Swapping residues in an antibody Fv against a YhcG N-terminal domain-containing protein

The target was a YhcG N-terminal domain-containing protein from Neisseriaceae, possibly just one domain of it. Every structure and binding effect described here was predicted by computation, not measured.

Target sequence: MGKEMAMMPADYVQWLADIKNRVLTARQRAALAVNAELVSLYWHIGRDILQRQAAQGWGSKVIDRLGRDLREAFPEMKGFSTRNLKYMRAFAEAWTDFEIVQQVAAQLPWFHLCTLIDKMKDTQQTENKR

Starting antibody Fv: VH: QVQLQESGPGLVKPSETLSLTCTVSGFISKDSSFHWVRQAPGKGLEWLGVINYNGRTQYNTPFTSRLTISVDTSKNQFSLKLSSVTAADTAVYYCARSENSAFDHWGQGTLVTVSS VL: EIVLTQSPDFQSVTPKEKVTITCRASQSAYEYLHWYQQKPDQSPKLLIKHISTLHSGIPSRFSGSGSGTDFTLTINSLEAEDAATYYCQQTYIYPFTFGQGTKLEIK

In silico complex, binder last:
């Protein structure tokens, strides 16, 4: 009985630290994989919006309706706001090559991509004033 | 027209590093990526990893600790290093180019045998 | 990762017949599904890209179809030179994966 309670030496502390690190590493890798699939999905949604806007003249009202319809179909999912759908479109407009998108999706979270898109718009607006 | 040619030692001892070079001739687009694929004797194709024009890489999960893919743009060469090899790494190694995802150009392949 | 399962593993076929090879993905690969031909002691050769686009220089007897998770390679009138192993490949999600291969032999 008491022998089991006395087994808390430094070996246990080091072993527990290793287990904690392995758990954190595995969770980080899983989160990156989920992010990569989400970013790839968002790029394809953006590409589909661009193609339909070019072919059929769809405007921002279509994006609003798409957002409502996606939220109704997938009420547990977040990310289908009008603002985020416009980011998806801008993402597909800025990066037209899916091979590059795959590299980006493996490395960057979606919020970071949105920040890059905002910086590109600011740069483009400055270039256009000149 | 793009042509690829693998080169390197055909025999590697266990625990050592397998090192191969892919020499690319012809036009290289900034949109091109270069891959390493291997095929064990009598088996299927296994993707190892990719390097793009800017030197960014992605590796197949089992190889992340052993595999390094690099580029030497002055020589139009892409290299593979696979450390701590075993007999399971015996295969024909191919380099390939992709553009728009499809692997449209392949080298002839080079057999690497891991044996004492 | 996306597992690609081809069917059949092996098929012995008569010249001039239609051959169908299937590839099933464990999850959607969108259009990022390609077909390769490999003859003995040769490198793989791209046949069809993005499900159905015939690669330059490939005979029109080859065609591809499908969507999402279910894909098909068709050889409409098999020729003797088509004896080879055929692989599907997805390039939608890392790691990129190949099917296990389908070997065609001529009777």
């Amino acid at each position: 009985m008491g022998k089991e309670m006395a087994m808390m030496p430094a070996d246990y502390v080091q072993w527990l630290a290793d287990i904690k690190n392995r758990v954190l590493t595995a969770r980080q890798r899983a989160a990156l994989a989920v992010n990569a699939e989400l970013v790839s999905l968002y790029w394809h949604i953006g590409r589909d919006i661009l193609q339909r806007q070019a072919a059929q003249g769809w405007g921002s009202k279509v994006i609003d309706r798409l957002g409502r319809d996606l939220r109704e179909a997938f009420p547990e999912m977040k990310g289908f706001s009008t603002r985020n759908l416009k980011y998806m479109r801008a993402f597909a407009e800025a990066w037209t090559d899916f091979e590059i998108v795959q590299q980006v999706a493996a490395q960057l979270p979606w919020f970071h991509l949105c920040t890059l898109i905002d910086k590109m718009k600011d740069t483009q607006q400055t270039e256009n004033k000149r | 027209q793009v042509q690829l040619q693998e080169s390197g030692p055909g025999l590697v001892k266990p625990s050592e590093t397998l090192s191969l070079t892919c020499t690319v001739s012809g036009f290289i687009s900034k949109d091109s990526s270069f891959h390493w694929v291997r095929q064990a004797p009598g088996k299927g194709l296994e993707w190892l990893g990719v390097i793009n024009y800017n030197g960014r890489t992605q590796y197949n999960t089992p190889f992340t600790s052993r595999l390094t893919i690099s580029v030497d743009t002055s020589k139009n060469q892409f290299s593979l290093k696979l450390s701590s090899v075993t007999a399971a790494d015996t295969a024909v190694y191919y380099c390939a180019r992709s553009e728009n995802s499809a692997f449209d150009h392949w080298g002839q392949g080079t057999l690497v045998t891991v044996s004492s | 990762e996306i597992v690609l399962t081809q069917s059949p593993d092996f098929q012995s076929v008569t010249p001039k017949e239609k051959v169908t090879i299937t590839c099933r993905a464990s999850q959607s690969a969108y259009e990022y599904l390609h077909w390769y031909q490999q003859k003995p002691d040769q490198s793989p050769k791209l046949l069809i890209k993005h499900i159905s686009t015939l690669h330059s220089g490939i005979p029109s007897r080859f065609s591809g179809s499908g969507s999402g998770t279910d894909f098909t390679l068709t050889i409409n009138s098999l020729e003797a030179e088509d004896a080879a192993t055929y692989y599907c490949q997805q390039t939608y999600i890392y790691p990129f994966t190949f099917g296990q291969g389908t070997k065609l032999e001529i009777k």

Numbering runs sequentially along each chain. Antibody residues are labelled heavy or light, and residues with neither label belong to the target.

The starting design sat against a mostly helical surface. In CDR-L1, light Tyr30 rested on His44, light Glu31 formed a salt bridge with Arg47, and light Tyr32 lay against His44 and Phe98 while hydrogen bonding to His44 and Arg47. CDR-L3 gathered around Gln102 and extended to Glu37, Ser40, His44, Phe98 and Ala106. The heavy chain made less contact: heavy Ser98 and heavy Asn100 in CDR-H3 hydrogen bonded to Glu99, and heavy Asp31 sat near the similarly charged Asp97. Each candidate was built from the best design so far, the incumbent, and compared with it.

1. Swapping light Tyr94 to Lys weakened predicted binding. This CDR-L3 tyrosine had rested on Gln102 and Ala106, and the candidate could not be placed reliably on the target. A flexible, charged side chain was probably a poor substitute for a broad ring against that helix.

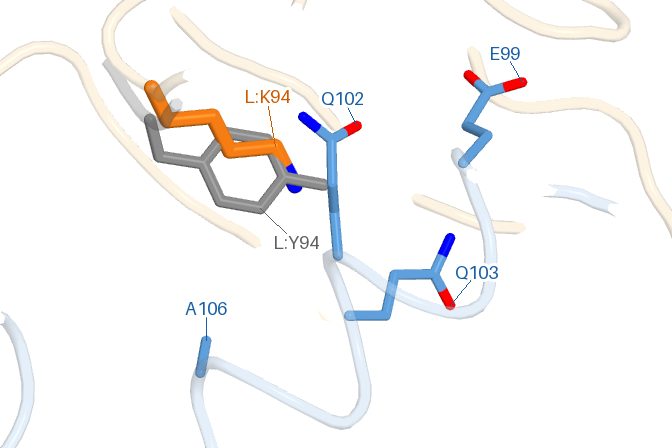
Light Tyr94 to Lys, with the old side chain in gray, the new one in orange, and target Glu99, Gln102, Gln103 and Ala106 in blue. Each close-up shows one of several predicted models, with close polar atoms joined by dashes; a bond that most other predictions lack is treated as absent in the text.

2. Light Tyr30 to Thr together with light Tyr94 to Ile made a candidate less likely to bind, by the model. The swaps removed the rings lying on His44 and on Gln102 and Ala106, respectively, and no dependable pose emerged. Smaller, branched side chains may have covered these surfaces poorly, though the cost could not be assigned to either swap.

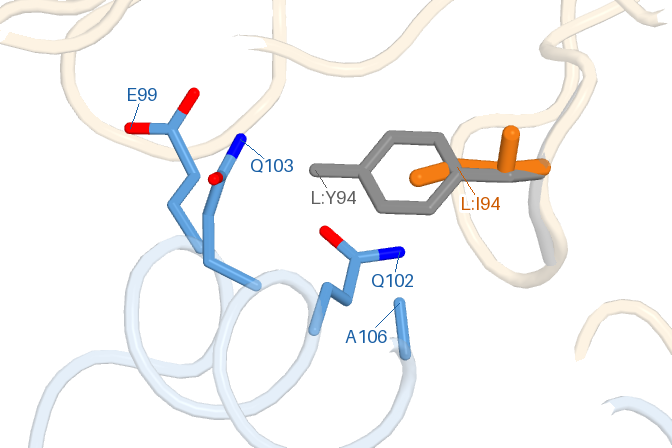
Light Tyr94 to Ile, laid onto the earlier design's pose, beside target Gln102, Gln103 and Ala106.

3. With light Tyr92 to Thr and light Ile93 to Phe, predicted binding was weaker. In CDR-L3, the tyrosine had spanned Ser40, His44 and Phe98 and made a backbone hydrogen bond with Gln102, while the isoleucine had touched Glu37. The new contacts were uncertain, but adding a ring next door apparently did not replace the one removed.

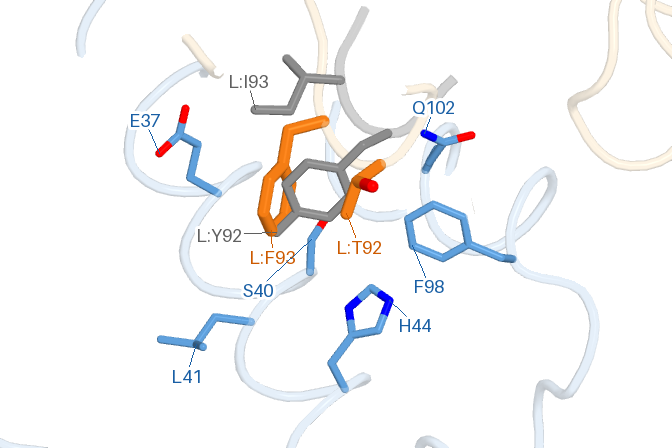
Light Tyr92 to Thr and light Ile93 to Phe, near target Glu37, Ser40, His44, Phe98 and Gln102.

4. Light Tyr92 to Asp made predicted binding much weaker. The model found no convincing placement for this candidate. Aspartate is short and costly to remove from water, so it plausibly lost the ring's packing on His44 and Phe98 while also putting a charge beside a nonpolar surface.

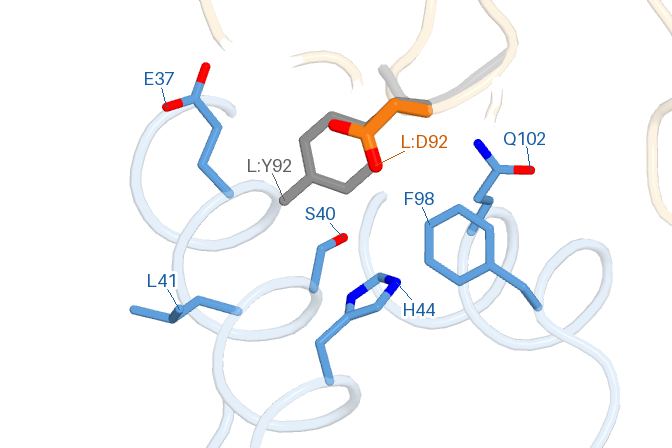
Light Tyr92 to Asp, laid onto the earlier design's pose, with target Ser40, His44, Phe98 and Gln102.

5. The candidate carrying light Tyr92 to Val was less likely to bind, by the model. Its pose was unresolved, although the setback was smaller than with aspartate. Taken with the threonine candidate, this suggested that being uncharged was not enough, and that the position needed the reach and flat face of a ring.

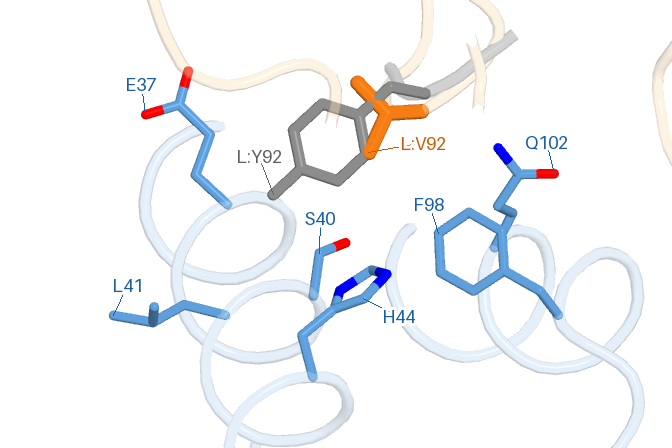
Light Tyr92 to Val, with target Ser40, His44, Phe98 and Gln102.

6. Swapping heavy Ser33 to Phe strengthened predicted binding. The CDR-H1 serine had only grazed Glu99, whereas phenylalanine lay against Glu99, Ile100 and Gln103. Heavy Arg56 also gained a backbone hydrogen bond with Gln103. The ring probably filled unused space, since even polar residues such as glutamate and glutamine offer carbon stems to pack against. This candidate became the incumbent.

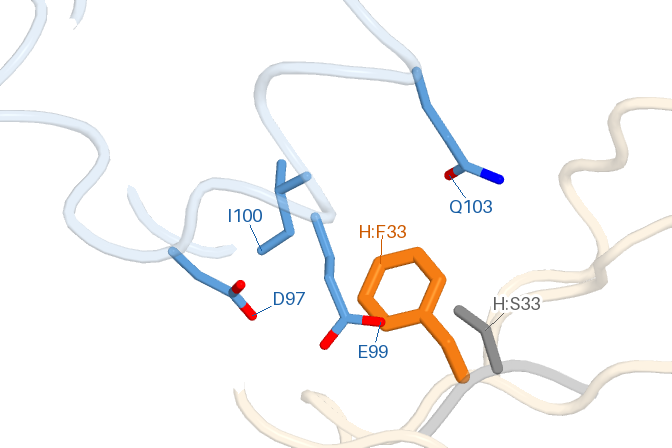
Heavy Ser33 to Phe, among target Asp97, Glu99, Ile100 and Gln103.

7. Light Tyr32 to Glu gave weaker predicted binding. Glutamate still touched Phe98 but lost the tyrosine's packing on His44 and its hydrogen bonds to His44 and Arg47. Light Tyr30 settled on His44 and heavy Asp31 on Ile100, but light Glu31 came near the like charge of Asp48, and Gln103 lost contacts with heavy Asn52, heavy Arg56 and light Tyr94. The tyrosine seemed to help seat both chains.

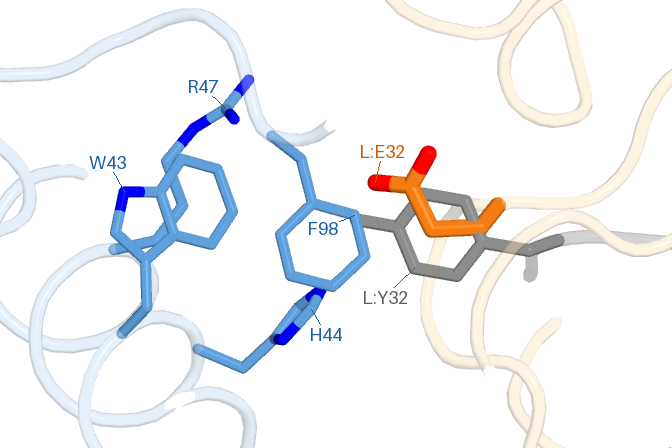
Light Tyr32 to Glu, facing target Trp43, His44, Arg47 and Phe98.

8. Heavy Gln58 to Leu with heavy Ser98 to Asn left the design far less likely to bind, by the model. The CDR-H2 glutamine had only brushed Ala106, while the CDR-H3 serine had hydrogen bonded to Glu99. A bulkier asparagine might have disrupted that bond, but with paired swaps and no trustworthy pose, the cause remained open.

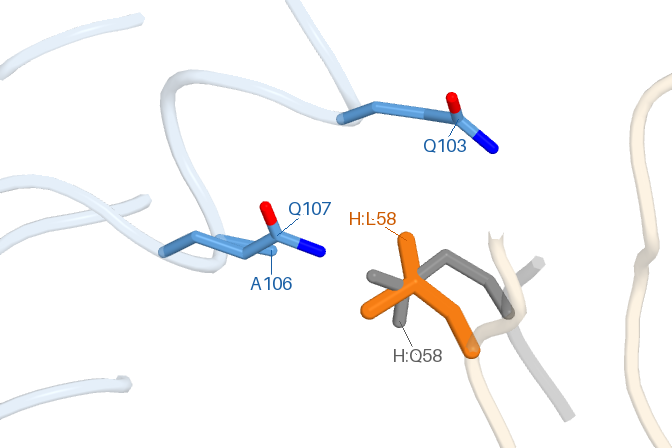
Heavy Gln58 to Leu, near target Gln103, Ala106 and Gln107.

9. After light Tyr32 to Phe and light Tyr94 to Phe, predicted binding was much weaker. Each swap removed only a hydroxyl group, yet the candidate could not be positioned reliably. Light Tyr32 had hydrogen bonded to His44 and Arg47, whereas light Tyr94 had packed against Gln102 and Gln103. That made the former hydroxyl the likelier loss, although neither swap was tested alone.

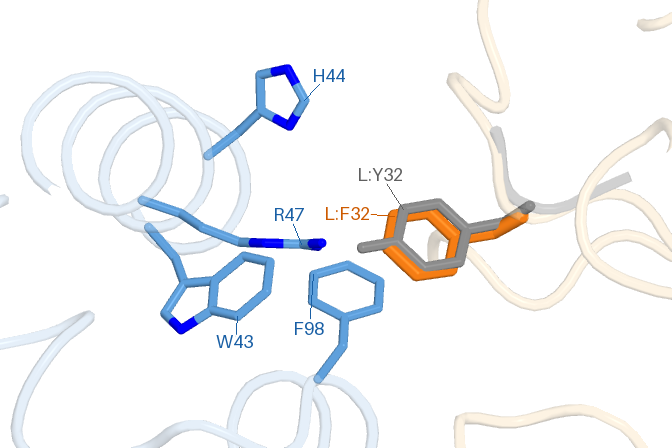
Light Tyr32 to Phe, facing target Trp43, His44, Arg47 and Phe98.

10. Light Tyr32 to Leu made the design less likely to bind, by the model. Like glutamate, leucine kept the contact with Phe98 and gave up those with His44 and Arg47. Neighbours filled in, with light Tyr30 packing on His44 and light Glu31 hydrogen bonding to it. At Gln103, light Tyr94 traded packing for a hydrogen bond, and the bonds from heavy Asn52 and heavy Arg56 disappeared. Nonpolar bulk apparently did only part of the tyrosine's job.

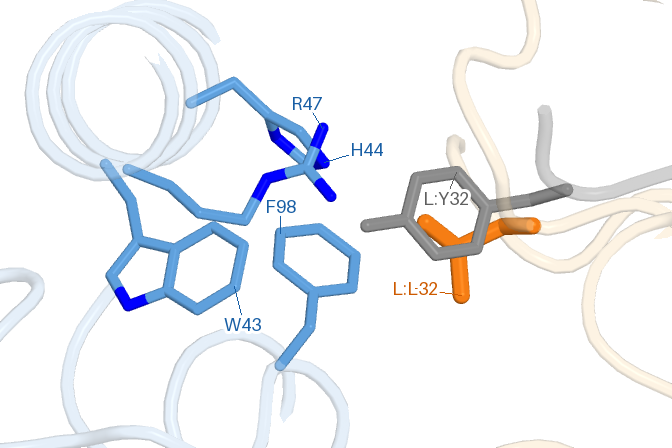
Light Tyr32 to Leu, beside target Trp43, His44, Arg47 and Phe98.

11. Heavy Arg56 to Phe together with light Phe96 to Arg gave stronger predicted binding. In CDR-H2, the new phenylalanine kept the packing on Gln103, without the old backbone hydrogen bond or the contact with Arg130. In CDR-L3, the new arginine hydrogen bonded to Gln102, where a ring had simply rested. The pose shifted: heavy Asp31 met Ile100 and heavy Asn100 packed against Asp97, while light Thr91 lost its backbone bond with Gln102 and light Tyr94 left Gln103. Removing a positive charge from beside Arg130 and adding a polar partner for Gln102 could each have helped. Both swaps passed into the new incumbent.

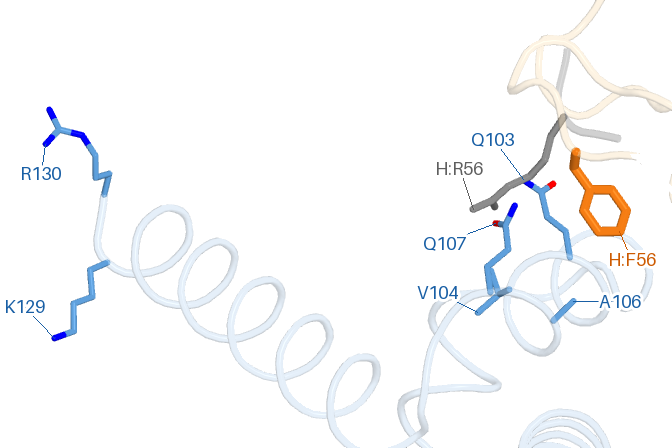
Heavy Arg56 to Phe, with target Gln103, Ala106, Gln107, Lys129 and Arg130.

12. Heavy Ser101 to Gly and light Ser52 to Asn left predicted binding about the same. In CDR-H3, glycine preserved the backbone hydrogen bond with Glu99, and the CDR-L2 position had no consistent target contact before or after. Heavy Asn100 gained a hydrogen bond to the backbone of Phe98, and light Arg96 a salt bridge with Glu99, but these brought no clear benefit. The incumbent stayed.

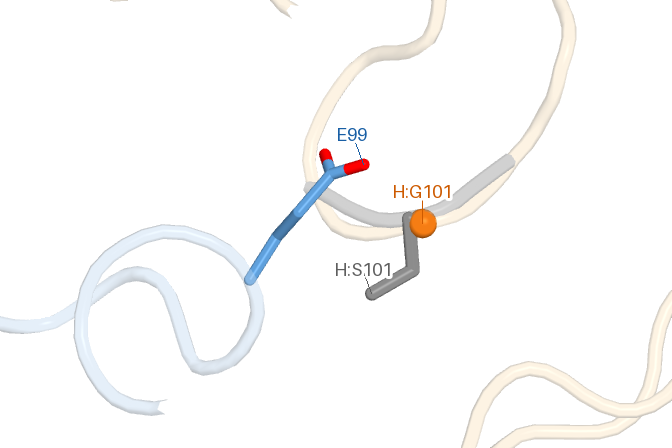
Heavy Ser101 to Gly, next to target Glu99.

13. The candidate with heavy Asn52 to Pro and light Tyr32 to Arg was far less likely to bind, by the model. No reliable pose was available to explain it. Proline could not have supplied the CDR-H2 asparagine's side-chain bond to Gln103 and might have bent the loop. Arginine replaced the ring on His44 and Phe98 with a positive charge near Arg47. Either could have been costly.

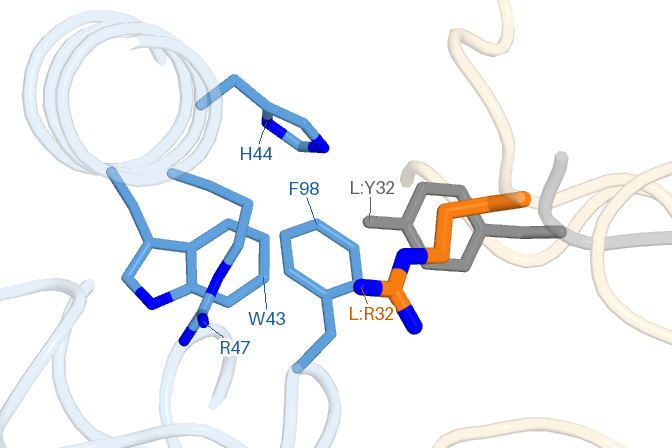
Light Tyr32 to Arg, facing target Trp43, His44, Arg47 and Phe98.

14. Swapping light Thr91 to Asn and light Ile93 to Asn weakened predicted binding. Both old residues had only skimmed the target in the incumbent. Light Asn91 gained a hydrogen bond to Glu99, light Asn93 hardly reached Glu37 and Gln102, and heavy Phe33 lost its packing on Gln103. The contacts did not clearly explain the result, though a new hydrogen bond need not repay the cost of taking a polar group out of water.

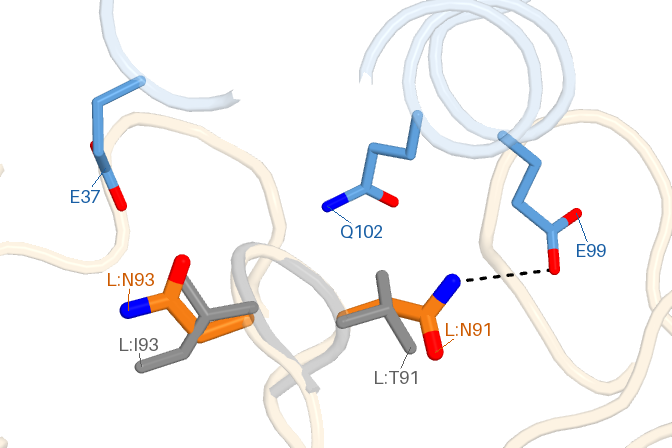
Light Thr91 to Asn and light Ile93 to Asn, with target Glu37, Glu99 and Gln102.

15. With heavy Phe33 to Lys and light Arg96 to Tyr, predicted binding was much weaker. The contacts alone would not have suggested it. Lysine formed salt bridges with Asp97 and Glu99 and still lay on Glu99 and Ile100, while tyrosine both bonded to and packed against Gln102. Heavy Phe56 reached Gln107, and light Thr91 regained its backbone bond with Gln102. However, packing was lost between heavy position 33 and Gln103, heavy Asp31 and Ile100, and heavy Asn100 and Asp97. The salt bridges may have been a poor trade for that fit, but neither swap was isolated.

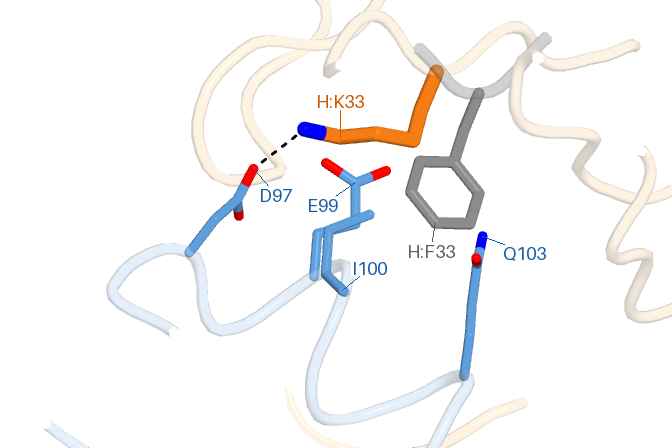
Heavy Phe33 to Lys, among target Asp97, Glu99, Ile100 and Gln103.

16. Heavy Phe33 to Lys paired with heavy Asn100 to Lys made the design far less likely to bind, by the model. The ring had covered Glu99, Ile100 and Gln103, and the asparagine had nestled against Asp97, with backbone hydrogen bonds to Asp97 and Glu99. Where the lysines would sit was uncertain. Both candidates with heavy Lys33 fared badly, suggesting that shape mattered more at this acidic patch than opposite charge.

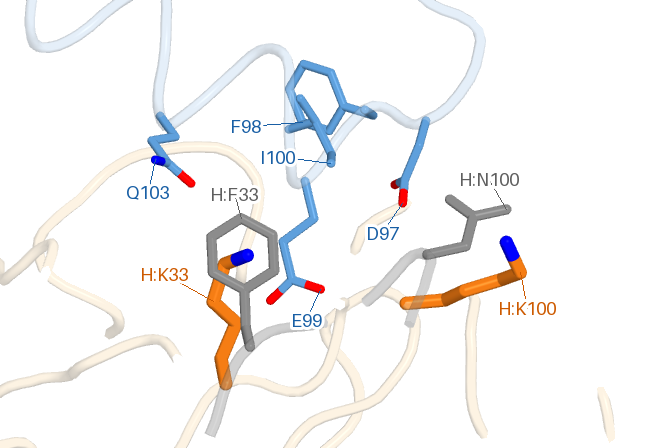
Heavy Phe33 to Lys and heavy Asn100 to Lys, with target Asp97, Phe98, Glu99, Ile100 and Gln103.

17. Heavy Asn54 to Asp with light Tyr92 to Phe made the design more likely to bind, by the model. The CDR-H2 aspartate hydrogen bonded to Gln103, which asparagine had scarcely reached; a carboxylate is a good acceptor for a glutamine's amide. Phenylalanine kept the packing on Phe98 and the backbone bond with Gln102, consistent with the ring mattering more here than the hydroxyl. The gain could not be divided between the swaps, and both were kept.

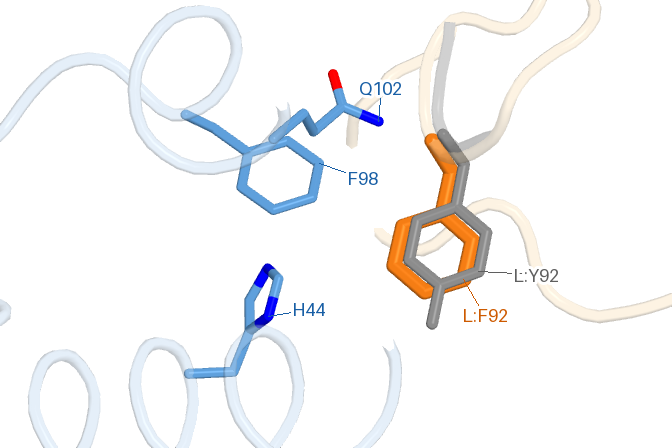
Light Tyr92 to Phe, beside target His44, Phe98 and Gln102.

That candidate was the best overall. It carried heavy Ser33 to Phe, heavy Asn54 to Asp, heavy Arg56 to Phe, light Tyr92 to Phe and light Phe96 to Arg. Its predicted binding was much stronger than the starting design's, and its interface was modelled with moderate confidence.

Final design: VH: QVQLQESGPGLVKPSETLSLTCTVSGFISKDSFFHWVRQAPGKGLEWLGVINYDGFTQYNTPFTSRLTISVDTSKNQFSLKLSSVTAADTAVYYCARSENSAFDHWGQGTLVTVSS VL: EIVLTQSPDFQSVTPKEKVTITCRASQSAYEYLHWYQQKPDQSPKLLIKHISTLHSGIPSRFSGSGSGTDFTLTINSLEAEDAATYYCQQTFIYPRTFGQGTKLEIK

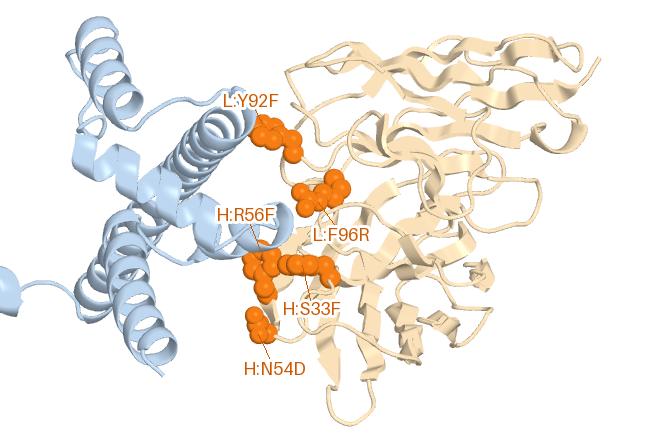
The whole final complex, with the target in pale blue, the antibody in pale orange, and side chains that differ from the start as orange spheres.

On the light chain, the predictions favored aromatic rings against the target's His44 and Phe98. Light position 32 did best as tyrosine, which offered both packing and hydrogen bonding, beside the salt bridge from light Glu31 to Arg47. Light position 92 accepted tyrosine or phenylalanine. Around Gln102, the favored design kept a ring at light Tyr94 and a hydrogen bond donor at light Arg96.

On the heavy chain, the predictions favored close coverage of the stretch from Asp97 to Ala106. The clearest evidence was for phenylalanine at heavy position 33, over Glu99 and Ile100. Gln103 was met by polar partners at heavy Asn52 and heavy Asp54 and a ring at heavy Phe56, although support for these came from paired swaps. Small polar residues in CDR-H3 held Asp97 and Glu99, largely through backbone hydrogen bonds.

The predictions disfavored trading the rings at light positions 32, 92 and 94 for aliphatic or charged side chains, with aspartate at light position 92 especially costly. They also argued against removing the hydroxyls of light Tyr32 and light Tyr94 together, and against placing lysine at heavy position 33 merely because acidic target residues lay nearby.